User: A phenylalanine lies between an arginine and a lysine at a site on my target, large ribosomal subunit protein uL22 from unclassified Candidatus Omnitrophota. How does my 63-residue minibinder meet that surface?

Target: MAVIKAKARFVKISPRKARLVLDMVRGKSVIAAQAILANMDKKSAGIVSKLLGSAIANAENNKALKKEDLYISAVFADQGPTLHRYKAATMGRASAIRKRTSHITVELDHKKKAGAKKEKAVKGGKK

Starting binder: GRERLIDELEDELLRIHQRAEDEGDKARARREIRRVVRRYIRILGDPEMMMGYYEDYMRYLNQ

Predicted complex (target, then binder):
Amino acid sequence: MAVIKAKARFVKISPRKARLVLDMVRGKSVIAAQAILANMDKKSAGIVSKLLGSAIANAENNKALKKEDLYISAVFADQGPTLHRYKAATMGRASAIRKRTSHITVELDHKKKAGAKKEKAVKGGKK
Amino acid sequence: GRERLIDELEDELLRIHQRAEDEGDKARARREIRRVVRRYIRILGDPEMMMGYYEDYMRYLNQ
């Protein structure tokens, strides 16, 4: 059961690109996930890392949970609206390029027992 | 440059929508969109392009 949910809406990343990043961190401890995201040189990884940081802070401040006890129990991206980037008007015309957005959700939970959470969390997930 | 300013404009407009959804205050969001659009008309000097942004982001907010 998730103890913390965090959501970023209207993120300027397509759902497909977001899901590639989310797949890399699903089920990991939050410490491992932060390391993975920090080593990805992609805008989407930075966005997910910022969202994850918010969720961790919430868990620490509002639930008195320790970062080392947290893992990512669920992550997913939903399709957001398609918005437009407008080009400067030319010859009385403005044109637009469609840009896809996503709503990204991160759910955290904590492990009941102390231990090497990185090692256990990596192998304990079910699909 | 101009592309960076447009990126900042879009980021501001999207933050307004996220806050509106979190707080449920669409009237505030409409005022903030108008303010941002007026500011960027001065910065970018392209009122027709900025009207596109205004209409697009207002339409979505009002759904």

Advisor: All the structures and binding effects I describe are computed, and none is measured. That phenylalanine, the target's Phe10, touches the binder's Leu14, His17, Gln18 and Glu21 on helix 1 and Tyr60 on helix 3. Acidic side chains along helix 1 pair with the target's Arg9, Lys12 and Arg85, while helix 3 follows the target strand from Pro81 to Tyr86. Each round is compared with the parent, the best design so far.

User: Where does a binder with glutamate 3 to arginine and glutamate 10 to aspartate land relative to the parent?

Advisor: Below it, by prediction. In the parent, both glutamates form salt bridges with the target's Arg85, and Glu10 also reaches its Lys12. The variant has no reliable pose, so I can only infer that arginine brings repulsion, that the shorter aspartate loses reach, or both.

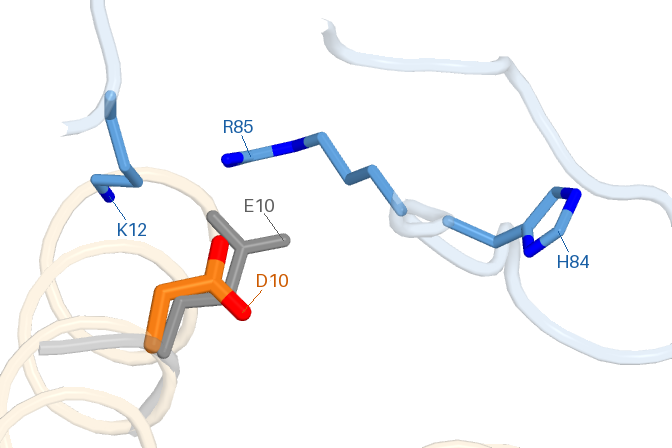
Glutamate 10 to aspartate, overlaid on the parent's pose, with the old side chain gray, the new one orange and the target's Lys12, His84 and Arg85 blue. Dashes in these pictures mark polar contacts in a single prediction; the discussion ignores those that don't recur across predictions.

User: In what direction, if any, would glutamate 10 to tryptophan with glutamate 48 to glutamine move binding?

Advisor: Downward, in the model. Tryptophan cannot replace Glu10's salt bridges to the target's Lys12 and Arg85, whereas Glu48 on helix 3 only grazes the target's Gly92. That makes position 10 the likelier cause, though the variant's placement is uncertain.

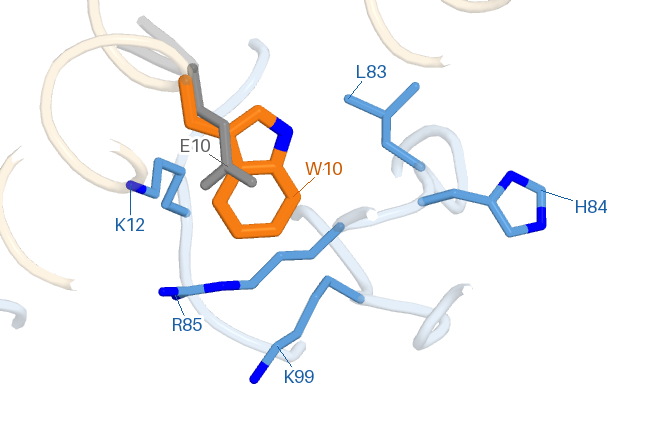
Glutamate 10 to tryptophan, near the target's Lys12, Leu83, Arg85 and Lys99.

User: If I skip glutamate 3 to aspartate with tyrosine 53 to isoleucine, do I miss a better binder?

Advisor: No, predicted binding declines. Tyr53 on helix 3 rests against the target's Arg85 and Tyr86 and hydrogen-bonds to the latter's backbone. An isoleucine side chain cannot make that bond, and Asp3 may fall short of Arg85, but no dependable pose tests either idea.

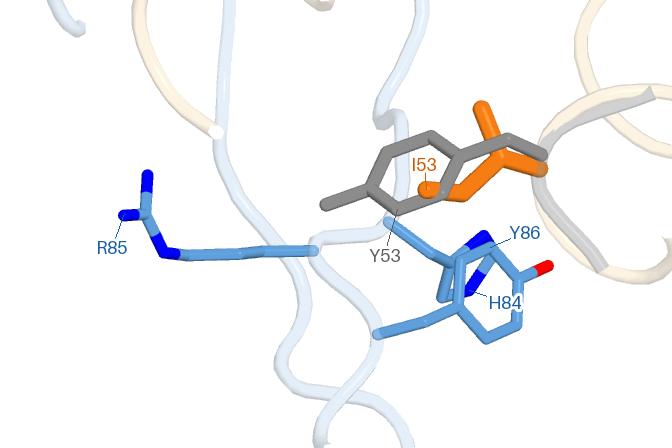
Tyrosine 53 to isoleucine, overlaid on the parent's pose beside the target's His84, Arg85 and Tyr86.

User: Does binding rise after histidine 17 to leucine?

Advisor: Yes, it is predicted to rise. Both side chains pack against the target's Phe10, and the nonpolar leucine probably suits that ring better, having no polar atoms to bury. Elsewhere, the binder's Asp7 gains a salt bridge to the target's Lys12, while Glu3 loses its bridge to the target's Arg85. Leu17 is carried forward.

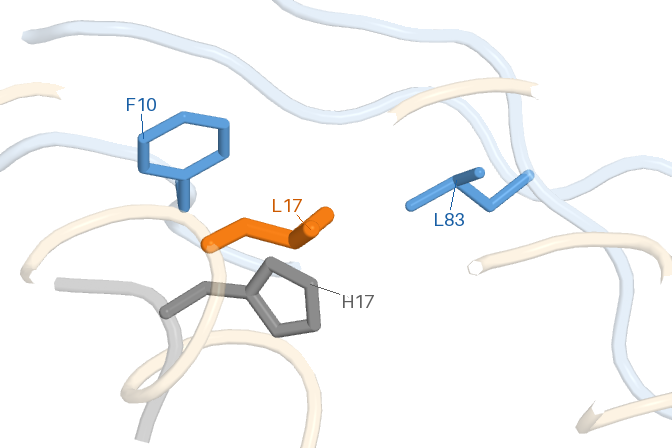
Histidine 17 to leucine, with the target's Phe10 and Leu83.

User: Pick the word for binding after glutamine 18 to phenylalanine: stronger or weaker?

Advisor: Weaker, by a large predicted margin. Gln18 on helix 1 also lies against the target's Phe10, but with phenylalanine there the model finds no convincing arrangement. A rigid ring may be too bulky for this spot.

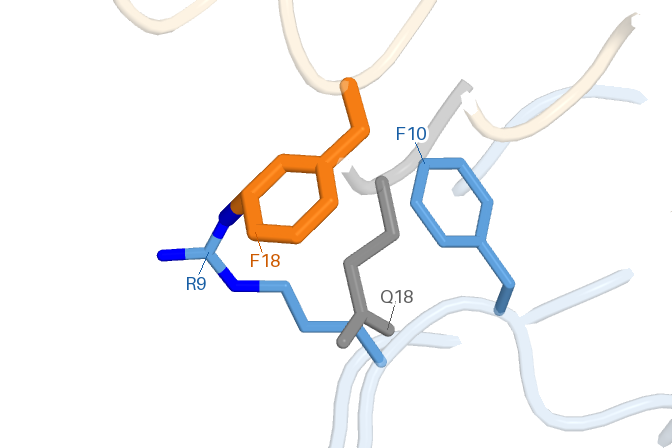
Glutamine 18 to phenylalanine, with the target's Arg9 and Phe10.

User: Can a variant with glutamate 10 to tyrosine and aspartate 56 to threonine out-bind the parent?

Advisor: No, it is expected to fall far short. Tyrosine removes the charge facing the target's Lys12 and Arg85. Asp56 on helix 3 hydrogen-bonds to the backbone and side chain of the target's His84, which threonine may not manage. Both helices could lose their grip, though the pose is unresolved.

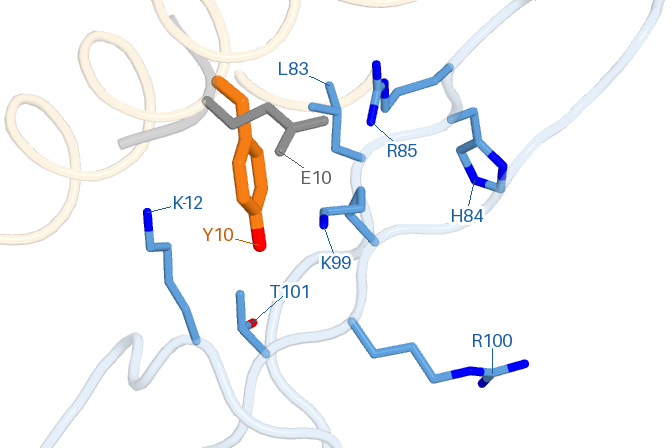
Glutamate 10 to tyrosine, among the target's Lys12, Leu83, Arg85 and Lys99.

User: Where does glycine 52 to glutamate land against the parent?

Advisor: Below it in computed binding. Gly52 on helix 3 hydrogen-bonds through its backbone to the target's Tyr86, and glutamate both bonds to and packs against that residue. The binder's Asp56 also gains a bond to Tyr86 but leaves the target's Leu83. These contacts don't clearly explain the decline.

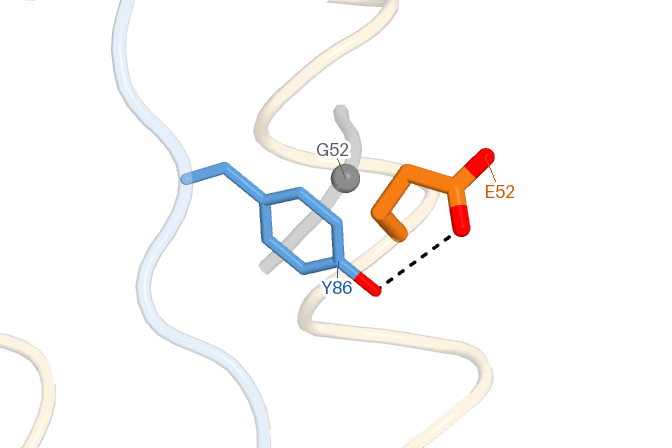
Glycine 52 to glutamate, beside the target's Tyr86.

User: Which way, if any, would leucine 14 to lysine with glutamate 48 to aspartate move binding?

Advisor: Downward, the prediction says. Leu14 packs against the target's Phe10 and Lys12, and lysine keeps only Phe10. The binder's Asp7 and Asp11 also lose their bridges to Lys12, perhaps because the new positive charge disturbs it. Asp48 gives up a faint touch on the target's Gly92 to Ala94, which may contribute.

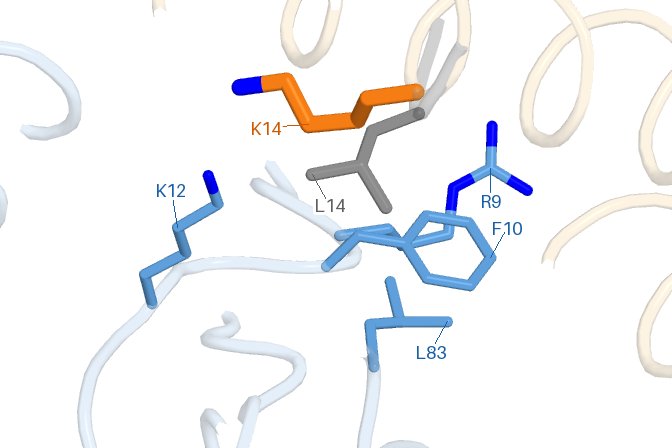
Leucine 14 to lysine, with the target's Arg9, Phe10, Lys12 and Leu83.

User: Would passing over glutamate 21 to aspartate with tyrosine 60 to phenylalanine cost me a better binder?

Advisor: No, modelled binding drops sharply. Asp21 keeps the salt bridge to the target's Arg9 but no longer touches its Phe10. Phe60 leaves that ring too, lying on the target's Pro81 and Leu83, and the binder's Asp56 loses its bond to the target's His84 backbone. Uncovering Phe10 is a plausible cause, and both mutations share in it.

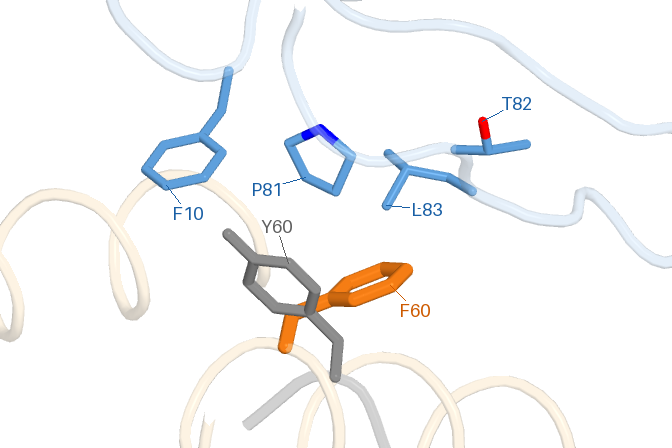
Tyrosine 60 to phenylalanine, with the target's Phe10, Pro81 and Leu83.

User: Tell me whether binding rises after aspartate 11 to methionine with tyrosine 60 to asparagine.

Advisor: No, it is predicted to fall. Asp11 on helix 1 pairs with the target's Lys12, while methionine finds no lasting partner, and the binder's Asp7 lets go of that lysine too. Asn60 trades the target's Phe10 for its Leu83. The binder's Glu3 regains its bridge to the target's Arg85, apparently without making up the difference.

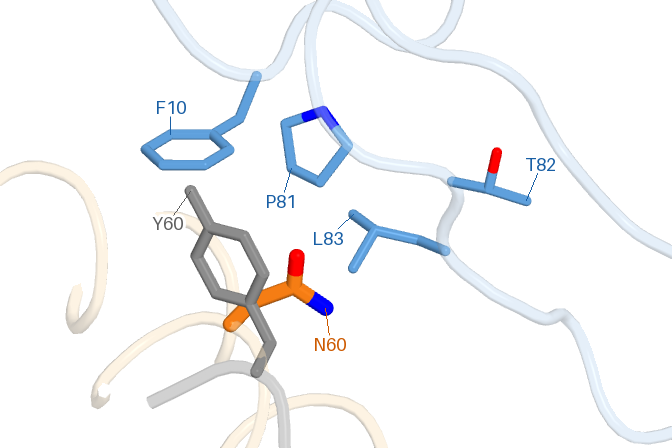
Tyrosine 60 to asparagine, with the target's Phe10, Pro81 and Leu83.

User: Stronger or weaker with leucine 14 to glutamate and tyrosine 60 to tryptophan?

Advisor: Much weaker, as modelled. In the parent, both positions pack against the target's Phe10. A charge beside that ring could be costly and tryptophan could crowd it, but without a trustworthy pose these remain guesses.

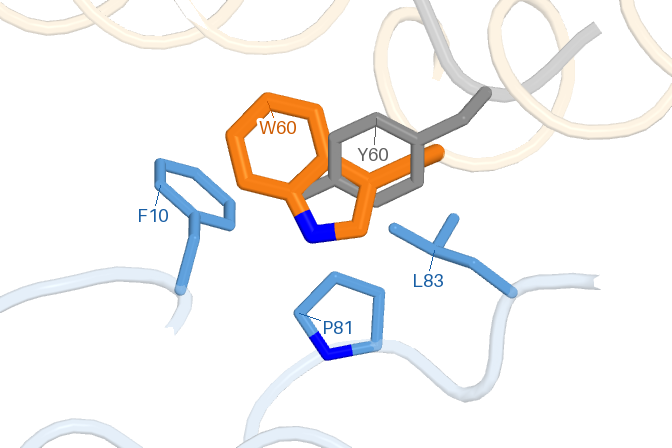
Tyrosine 60 to tryptophan, with the target's Phe10, Pro81 and Leu83.

User: Can glutamate 10 to aspartate with aspartate 46 to phenylalanine beat the parent?

Advisor: No, its predicted binding falls far short. Shortening Glu10 may again strain the bridges to the target's Lys12 and Arg85. Asp46, in a binder loop, only brushes the target's Ala88 and Ala89, though replacing it might alter the loop. The variant cannot be placed with confidence.

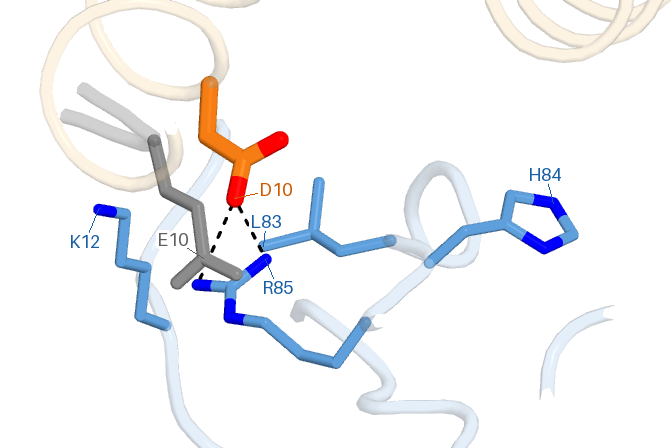
Glutamate 10 to aspartate, with the target's Lys12, Leu83, His84 and Arg85.

User: Where does tyrosine 53 to glutamine with tyrosine 57 to methionine land?

Advisor: Above the parent in predicted binding, and the pose shifts. Where Tyr53 lies on the target's Arg85 and Tyr86, Gln53 hydrogen-bonds to the backbone of its Thr82 and His84 and packs on its Leu83 and His84. Met57 only skims Leu83, which Tyr57 packs against. On helix 1, Glu10 now touches Leu83, and Leu17 reaches the target's Pro81, although some contacts go, including Asp7's bridge to the target's Lys12.

An amide can both donate and accept hydrogen bonds, which probably suits an exposed strand edge, and removing the rings may let the binder resettle. Neither mutation can take the credit alone, and both are carried forward.

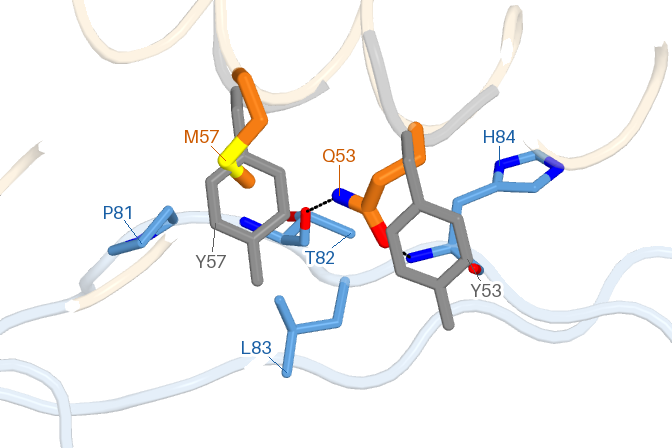
Tyrosine 53 to glutamine and tyrosine 57 to methionine, with the old binder overlaid on the new pose along the target's Pro81 to His84.

User: In what direction, if any, would isoleucine 6 to leucine with methionine 58 to isoleucine move binding?

Advisor: Upward, by prediction. Leu6 on helix 1 leans on the target's Arg85 as isoleucine does, and position 58 on helix 3 has no stable target contact before or after. The binder's Glu10 gains a salt bridge to the target's Lys99, while Asp56 leaves the target's Thr82. The mutated residues' own contacts don't explain the gain, which might reflect subtle helix repacking. Both mutations join the parent.

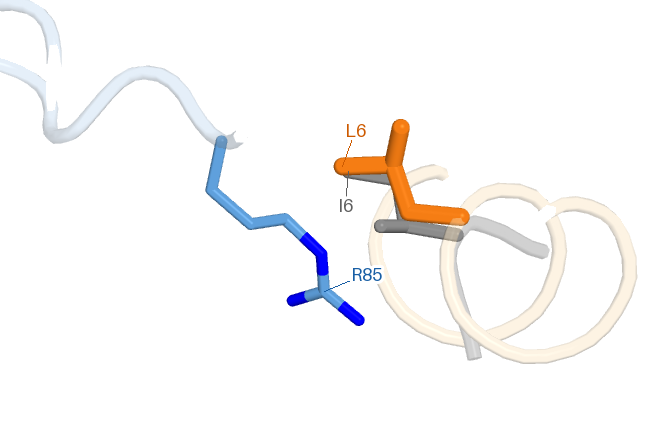
Isoleucine 6 to leucine, beside the target's Arg85.

User: If I leave out glutamate 10 to methionine with leucine 14 to glutamate, do I miss a better binder?

Advisor: No, expected binding declines steeply. Met10 still touches the target's Leu83 but forfeits the bridges to its Lys12, Arg85 and Lys99. Glu14 pairs with Lys12 but gives up packing on the target's Phe10 and Leu83. It seems that the acid and the nonpolar side chain cannot trade places.

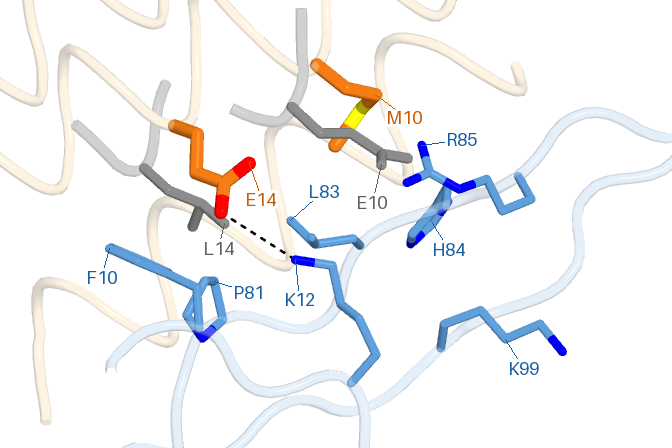
Glutamate 10 to methionine and leucine 14 to glutamate, with the target's Phe10, Lys12, Leu83, Arg85 and Lys99.

User: Does binding rise after glutamate 10 to methionine with glutamate 21 to valine?

Advisor: No, it falls a long way in the model. Met10 packs against the target's Leu83 and Arg85, and Val21 against its Arg9, but the glutamates' salt bridges are gone. Touching these basic residues is probably a poor substitute for balancing their charge.

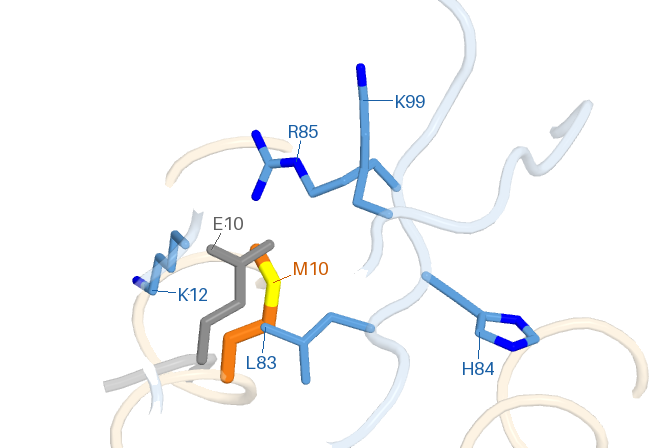
Glutamate 10 to methionine, with the target's Lys12, Leu83, Arg85 and Lys99.

User: Which word fits aspartate 11 to lysine with leucine 14 to aspartate: stronger or weaker?

Advisor: Weaker, and the predicted loss is large. Lys11 loses the bridge to the target's Lys12 and may repel it. Asp14 stays on the target's Phe10 but lacks leucine's contact with its Lys12 and Leu83. The binder's Tyr60 also slips off Phe10, and Glu10 parts from the target's Lys99, so both charge pairing and packing appear to suffer.

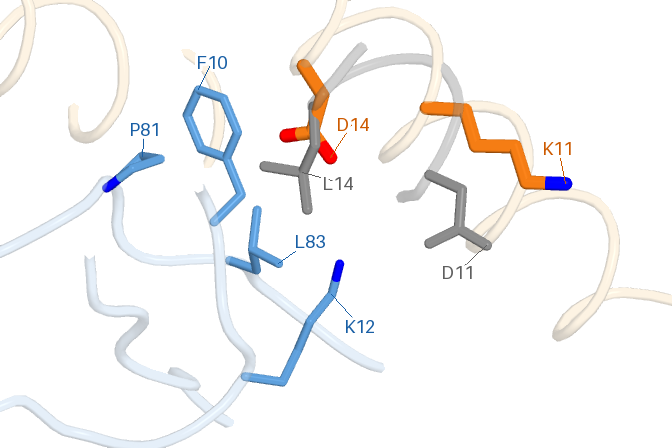
Leucine 14 to aspartate and aspartate 11 to lysine, with the target's Phe10, Lys12, Pro81 and Leu83.

User: Which design comes out best overall?

Advisor: The current parent: GRERLLDELEDELLRILQRAEDEGDKARARREIRRVVRRYIRILGDPEMMMGQYEDMIRYLNQ

It carries isoleucine 6 to leucine, histidine 17 to leucine, tyrosine 53 to glutamine, tyrosine 57 to methionine and methionine 58 to isoleucine. Its predicted binding is far better than the starting design's, and its interface is modelled with confidence.

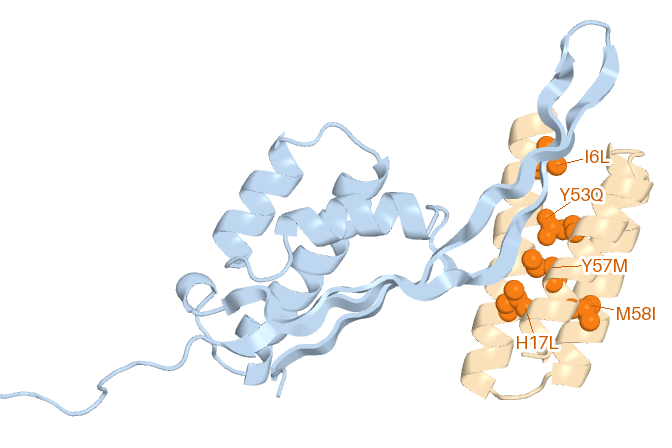
The final complex, with the target pale blue, the binder pale orange and the side chains that differ from the start as orange spheres.

User: So what does this target want from a binder?

Advisor: The predictions favor acids facing its basic residues. The binder's Glu10 reaches the target's Lys12, Arg85 and Lys99, and every variant replacing it fares worse, though always alongside another mutation. Around it, the binder's Asp7 pairs with Arg85, its Asp11 with Lys12, and its Glu21 and Asp22 with the target's Arg9.

They also favor covering the target's Phe10 with the binder's nonpolar Leu14 and Leu17, flanked by Gln18 and Tyr60. Along the target's Thr82 to Tyr86 strand, they favor hydrogen bonds from the binder's Gln53 and Asp56, with nonpolar packing from its Leu6 and Met49.

They disfavor phenylalanine at binder position 18 and glutamate at 52. With less certainty, since the mutations come in pairs, they disfavor a charge at 14, shortening or removing the acid at 10 or 21, losing the acid at 11, and replacing Tyr60.